Mutations in a minibinder against peptidyl-tRNA hydrolase

The starting design was an 82-residue minibinder that rested its first and fourth helices against a mostly helical face of peptidyl-tRNA hydrolase. All structures and binding changes described here were computed, not measured.

Target sequence: MKMVVVIRNDLGMGKGKMVAQGGHAIIEAFLDAKRKNPRAVDEWLREGQKKVVVKVNSEKELIDIYNKARSEGLPCSIIRDAGHTQLEPGTLTAVAIGPEKDEKIDKITGHLKLL

Starting binder: MSNETLRELLRILVDFIRAMGEPFGFDPADVDAILAGMRAARTPEEVRRHAAILRAKAEEDPEAYNNFADLLEHLARFVEES

Structure prediction before any mutation:
Amino acid sequence: MKMVVVIRNDLGMGKGKMVAQGGHAIIEAFLDAKRKNPRAVDEWLREGQKKVVVKVNSEKELIDIYNKARSEGLPCSIIRDAGHTQLEPGTLTAVAIGPEKDEKIDKITGHLKLL
Amino acid sequence: MSNETLRELLRILVDFIRAMGEPFGFDPADVDAILAGMRAARTPEEVRRHAAILRAKAEEDPEAYNNFADLLEHLARFVEES
């Protein structure tokens, strides 16, 4: 079991902001996962809650990853910036997918580079 | 119920923040205080109190502290709505 956090690396976000946006994505994906498959969540927590952080370099890539996760019925989230930063309000910043079986996650994100 | 879920998410977020290699752009003492507050919080009200402390500091360093205050407020809302 793992969760993948996908960060937009092209936005020039400082590391603290990337962590915060990834955190928002984790909260929402975890909520989605508890509704869809609470047994997978429990298993992921028992296994040590593995997270992998990867990057994309455009809004289109981020949306494509999110849409693929949704089409596969996977727990997922996509995050808009709240506007307390130098980014424009509503900017898409991060996606989280899972927790889910590694094979299902890798089908969608296995080609992405680590952050 | 939401308080068990709150504790699960707080552990998940603390682990995530540490795994990112402390790349906050904060003073290291502030990072320690944020993580300690996250570990100690047990209710949405306590989470909001930590968010308010961060927002008070944000007047001097707006972006860094507001980012984490937003995250803590998101967590508090999630727990109350679930």

On binder helix 1, Leu9, Ile12, Leu13, Phe16 and Met20 covered a hydrophobic stretch of the target that included Val19, Gly23, Ile26, Ile27 and Phe30. Binder Glu8 and Asp15 formed salt bridges with target Lys34 and Lys51, respectively. Helix 4 ran alongside, from binder Asn67 on target Lys17 to binder Phe78 on target Leu31.

1. Leucine 13 to alanine with aspartate 15 to isoleucine brought a large predicted loss in complex formation. Binder Leu13 had rested on target Gly23, Ile26 and Ile27, and Asp15 had paired with target Lys51. The mutant could not be placed reliably, so its contacts were unknown. Lost hydrophobic bulk was a plausible cause, but the mutations were not separated.

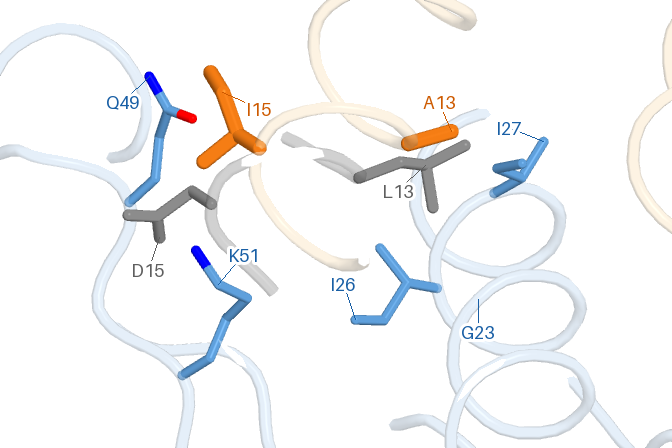
Leucine 13 to alanine and aspartate 15 to isoleucine (old side chains gray, new orange), with target Gly23, Ile26, Ile27 and Lys51 in blue. Here and below, any dashes link polar atoms that lie close in one sampled model; a bond that most other predictions lack is treated as absent in the text.

2. Against the current lead, still the starting design, leucine 13 to tryptophan with proline 23 to glutamate was predicted to make a poorer binder. Binder Trp13 kept target Gly23 and Ile27 but missed Ile26, while binder Glu23 gave up the proline's contact with target Lys15. Binder Ile12 also left target Lys51. The indole may have been too bulky for the leucine's place.

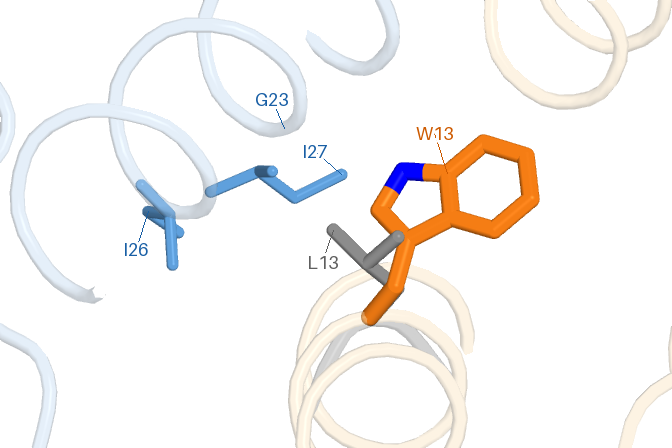
Leucine 13 to tryptophan beside target Gly23, Ile26 and Ile27.

3. When phenylalanine 68 to glycine was modeled, the complex was about as stable as before. The ring on helix 4 had lain against target Val19, and glycine made no lasting contact. Binder Phe16 and Met20 also covered that valine, which may have made the ring dispensable. The mutation was not kept.

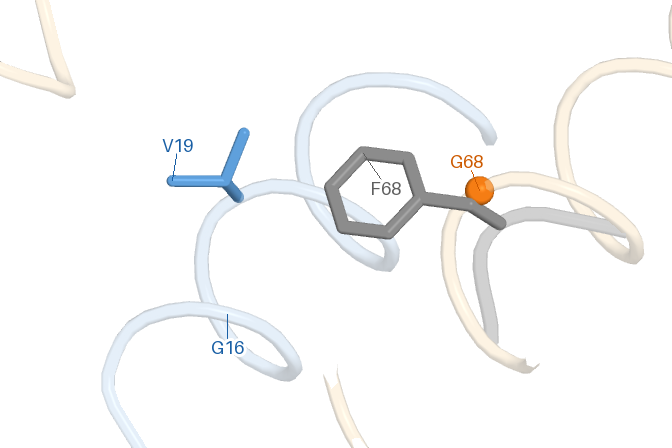
Phenylalanine 68 to glycine near target Gly16 and Val19.

4. With phenylalanine 16 to isoleucine and methionine 20 to tryptophan, predicted binding was worse. Binder Phe16 had spanned target Val19, Gly22, Gly23, Ile26 and Lys51, whereas isoleucine reached only Ile26 and Lys51. Binder Trp20 added those same residues to the methionine's partners, target Val19 and Val53. Glycines leave a helix surface open to a flat ring, and extra bulk nearby perhaps could not replace that fit.

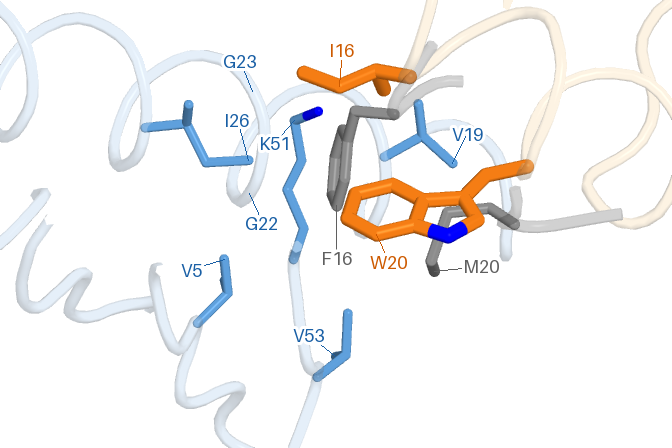
Phenylalanine 16 to isoleucine and methionine 20 to tryptophan, with target Val19, Gly22, Gly23, Ile26, Lys51 and Val53.

5. Computed against the current lead, histidine 74 to alanine came out flat for binding. Binder His74 had hydrogen-bonded to target His24 and Glu28 and leaned on Ile27, while alanine only touched His24. Those bonds apparently added little, possibly because water could replace them. The histidine stayed.

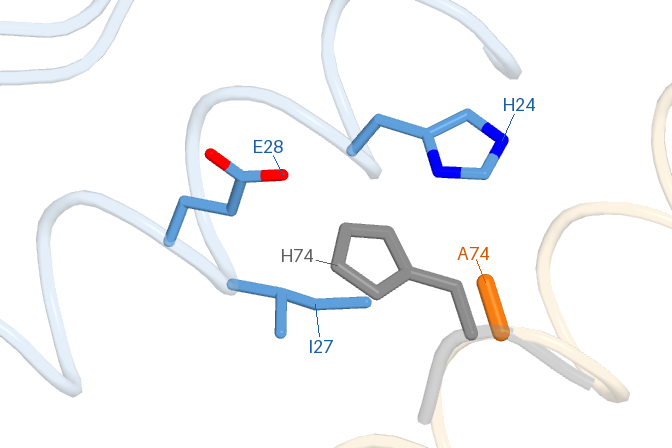
Histidine 74 to alanine opposite target His24, Ile27 and Glu28.

6. Incorporating phenylalanine 78 to alanine and glutamate 81 to arginine was predicted to boost affinity greatly. Binder Phe78 had pressed on target Leu31, whereas alanine only grazed target Ile27, Glu28 and Leu31. Neither residue at binder position 81 held a consistent contact, so the contacts did not explain the gain. Less crowding, or a friendlier charge near target Glu28, might have helped. Both mutations went forward in the new lead.

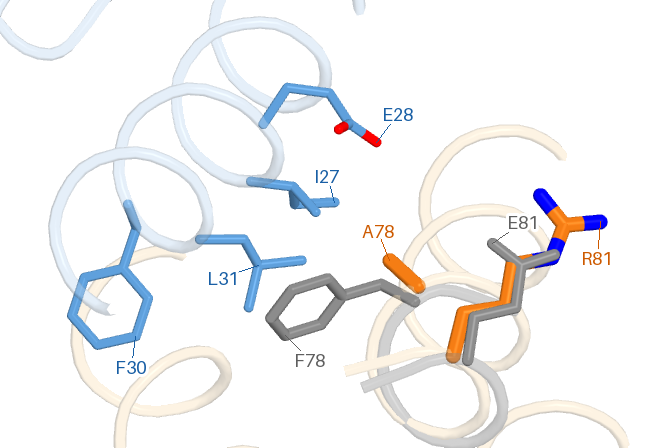
Phenylalanine 78 to alanine and glutamate 81 to arginine, with target Ile27, Glu28, Phe30 and Leu31.

7. For phenylalanine 16 to proline, the predicted consequence was a large loss in complex formation. Of the ring's partners only target Lys51 remained, and binder Ile12 shifted from target Leu45 toward Ile26 and Gln49. Proline lacks a backbone amide hydrogen, so it may have distorted helix 1 as well as uncovering the hydrophobic patch.

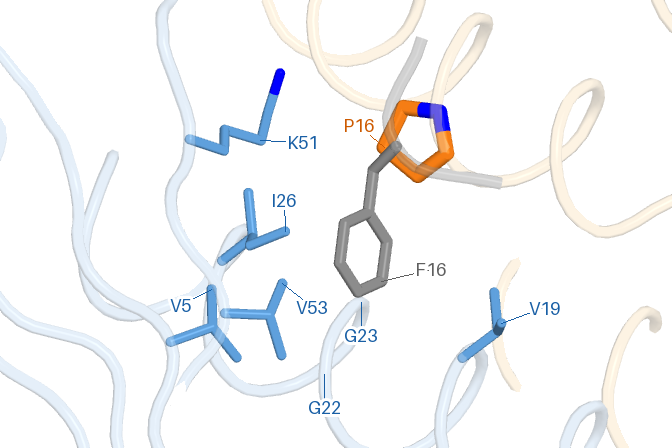
Phenylalanine 16 to proline, with target Val19, Gly22, Gly23, Ile26 and Lys51.

8. Relative to the current lead, aspartate 15 to tryptophan with alanine 78 to tyrosine was predicted to give a much poorer binder. Binder Trp15 lay against target Lys51 without the salt bridge. Binder Tyr78 engaged target Ile27, Glu28 and Leu31 more fully than alanine and hydrogen-bonded to Glu28. Despite the added contacts, either large ring could have kept its helix from seating well.

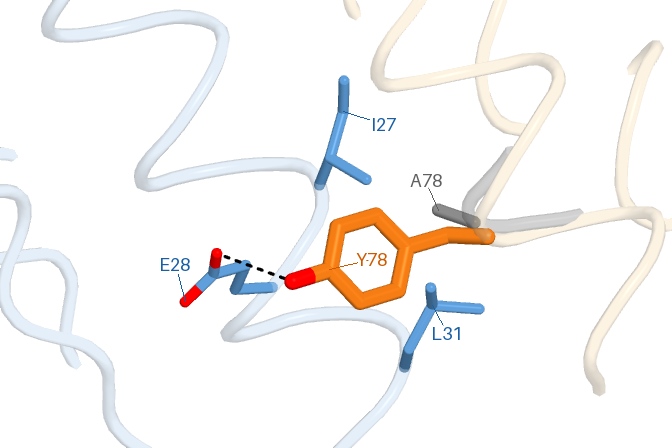
Alanine 78 to tyrosine beside target Ile27, Glu28 and Leu31.

9. When phenylalanine 16 to aspartate was modeled, the complex was strongly destabilized. Binder Asp16 lost the ring's hydrophobic contacts and took over the salt bridge to target Lys51 from binder Asp15. Binder Leu13 also came away from target Gly23 and Ile26. As with isoleucine and proline, the likely problem was losing the ring over the target's glycines.

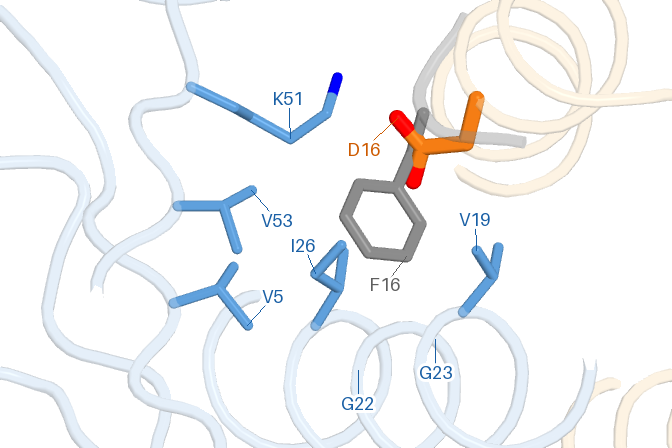
Phenylalanine 16 to aspartate, with target Val19, Gly22, Gly23, Ile26 and Lys51.

10. With histidine 74 to arginine, predicted binding was far worse. Arginine stayed against target His24 and formed a salt bridge with Glu28, but lost Ile27 and the histidine's hydrogen bonds. Binder Leu13 left target Ile26, and binder Phe24 left target Lys15. Since alanine had been tolerated here, the long, charged side chain probably disturbed the wider fit.

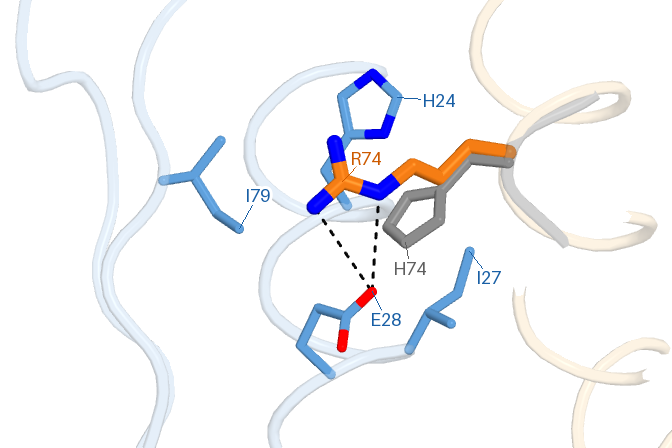
Histidine 74 to arginine opposite target His24, Ile27 and Glu28.

11. The computed outcome of aspartate 70 to alanine with leucine 71 to serine was strongly negative for binding. Binder position 70 only skimmed target His24 either way. Binder Leu71 had sat on target Gly23 and His24, while the small, polar serine scarcely reached the surface, and binder Leu13 lost target Ile26 and Ile27. The leucine seemed the likelier cause, though it was not tested alone.

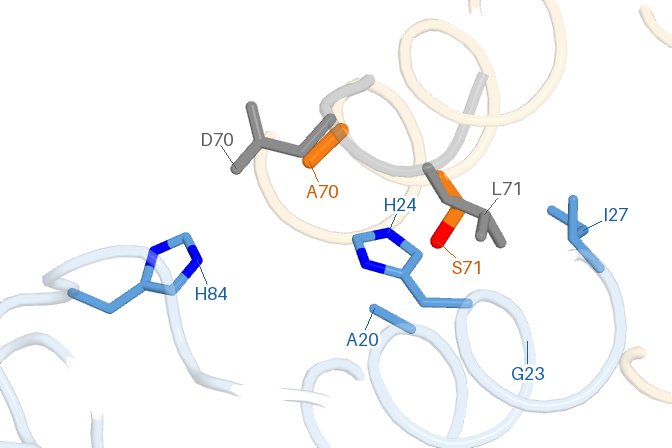
Aspartate 70 to alanine and leucine 71 to serine, with target Ala20, Gly23, His24, Ile27 and His84.

12. Introducing isoleucine 12 to glycine and leucine 75 to phenylalanine was predicted to reduce affinity sharply. Binder Ile12 had nestled among target Phe30, Trp44, Leu45 and Lys51, whereas glycine only brushed Gln49 and Lys51. Binder Phe75 met target Ile27 more loosely than leucine had, and binder Glu8 lost its salt bridge to target Lys34. The vacated space, an ill-fitting ring or both could have been responsible.

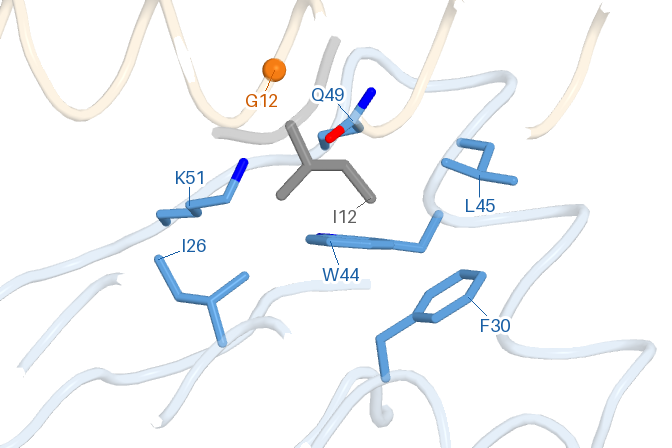
Isoleucine 12 to glycine among target Phe30, Trp44, Leu45, Gln49 and Lys51.

13. Proline 23 to glutamate, on its own, produced a predicted gain in complex formation. Neither residue held a stable target contact in this background, but binder Phe68 picked up target Gly16 and Ala20. The effect was presumably indirect, perhaps a relaxation of the end of helix 1. This mutant became the current lead, and it pointed to binder Trp13 as the likelier liability in mutant 2.

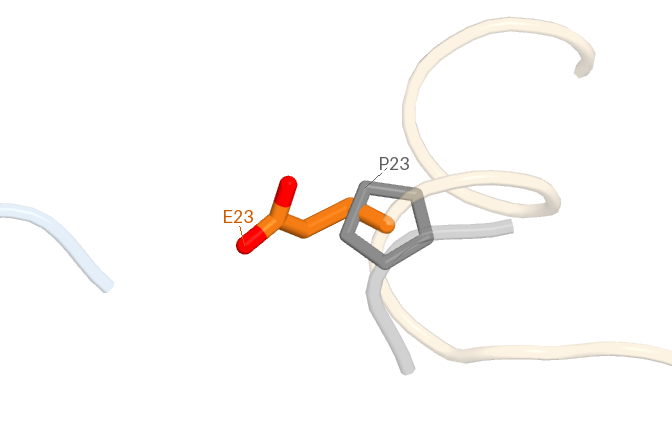
Proline 23 to glutamate, with no target residue near enough to draw.

14. Against the new lead, asparagine 67 to leucine with aspartate 70 to glycine was predicted to leave binding essentially unchanged. Binder Leu67 touched target Lys17 just as asparagine had, and binder Gly70 remained at the fringe of target His24. Both positions seemed undemanding, and neither mutation was kept.

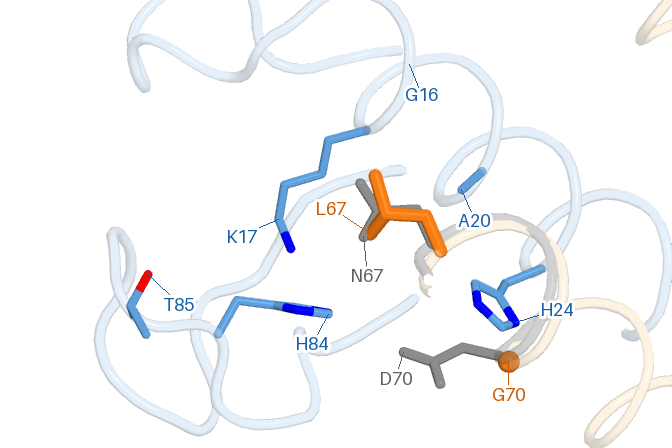
Asparagine 67 to leucine and aspartate 70 to glycine, near target Lys17, His24 and His84.

15. When asparagine 67 to lysine and aspartate 70 to threonine were modeled, the complex was largely unaffected. Binder Lys67 reached target Gly16 and Ala20 as well as Lys17, while binder Thr70 hardly met target His24. Binder Arg81 lost a salt bridge that it made with target Glu28 in the current lead. These changes may have been minor or may have canceled out.

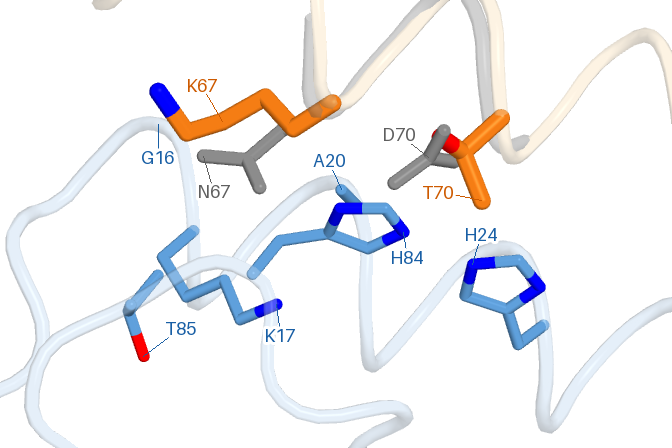
Asparagine 67 to lysine and aspartate 70 to threonine, near target Gly16, Lys17, Ala20 and His24.

16. With histidine 74 to isoleucine, predicted binding stayed about the same. Like alanine, isoleucine touched target His24 and gave up the hydrogen bonds to it and to Glu28. This supported the inference that arginine's penalty came from what it introduced, more than from the missing histidine.

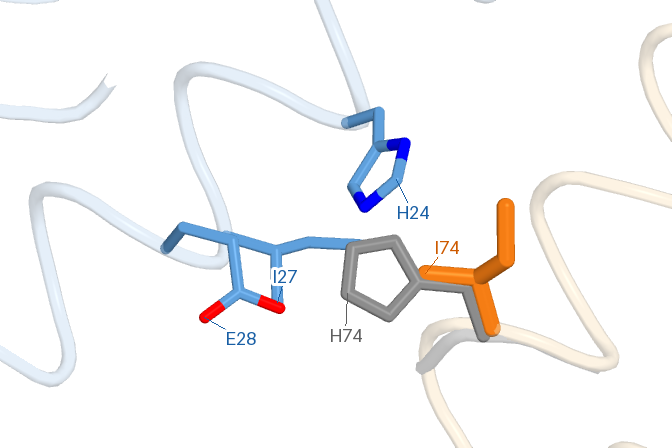
Histidine 74 to isoleucine opposite target His24, Ile27 and Glu28.

17. Computed against the current lead, isoleucine 12 to valine with arginine 81 to valine was neutral for binding. Binder Val12 kept target Trp44 and Lys51 but fell short of Phe30, Leu45 and Gln49. Binder Val81 could not form the salt bridge to target Glu28. That tolerance hinted, without proving it, that binder Ala78 had mattered more than Arg81 in mutant 6.

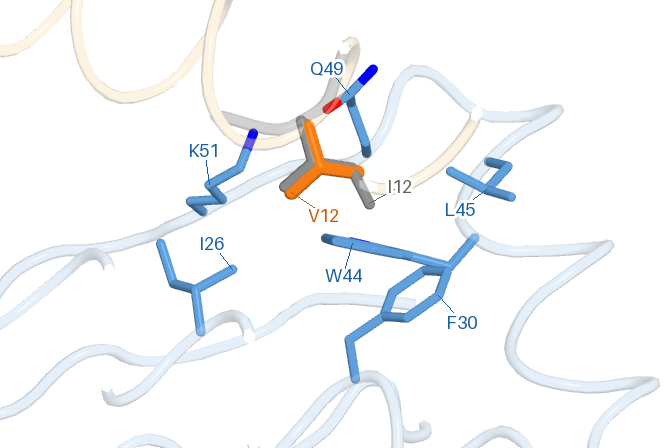
Isoleucine 12 to valine among target Phe30, Trp44, Leu45, Gln49 and Lys51.

18. Incorporating isoleucine 12 to glycine and aspartate 15 to glycine left predicted affinity about where it was. Binder Gly12 only skirted target Gln49 and Lys51, and the salt bridge from binder Asp15 disappeared. Binder Glu8 no longer sat near the like charge of target Asp42, but the contacts did not really explain such tolerance. The result cast suspicion on binder Phe75 in mutant 12, although the backgrounds differed. The lead was retained.

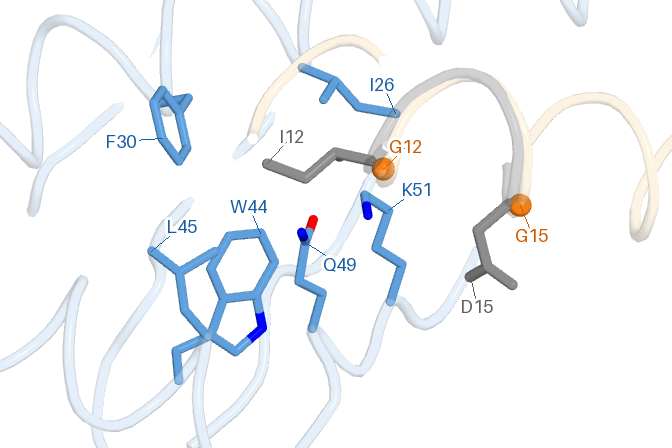
Isoleucine 12 to glycine and aspartate 15 to glycine, with target Phe30, Trp44, Leu45, Gln49 and Lys51.

The best design overall was mutant 13, which carried proline 23 to glutamate, phenylalanine 78 to alanine and glutamate 81 to arginine. It was predicted to bind far better than the start, and its interface was modeled with confidence.

Final binder: MSNETLRELLRILVDFIRAMGEEFGFDPADVDAILAGMRAARTPEEVRRHAAILRAKAEEDPEAYNNFADLLEHLARAVERS

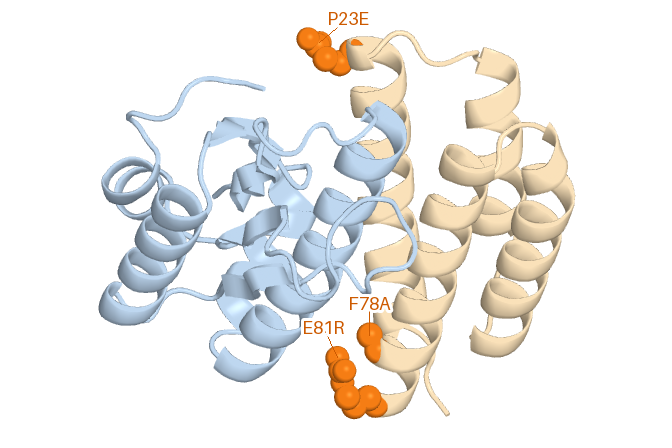
The final complex, with the target pale blue, the binder pale orange and the side chains that differ from the start as orange spheres.

For this target, the predictions favored close hydrophobic coverage of the target helix from Val19 to Ile27. The clearest preference was for phenylalanine at binder position 16, lying over target Gly22 and Gly23. Leucines at binder positions 13, 71 and 75 also appeared to carry the interface, though that evidence came from paired mutations. At the binder's edges, the predictions favored glutamate over proline at 23, and a small residue at 78 together with arginine at 81.

Binder positions 12, 15, 67, 68 and 70 each accepted a smaller side chain in at least one mutant, and 74 accepted alanine or isoleucine, so a visible contact was not always a needed one. The predictions argued against proline or aspartate at binder position 16 and arginine at 74. Less certainly, they disfavored shrinking 13 or 71 and placing large aromatic rings at 13, 15, 75 or 78.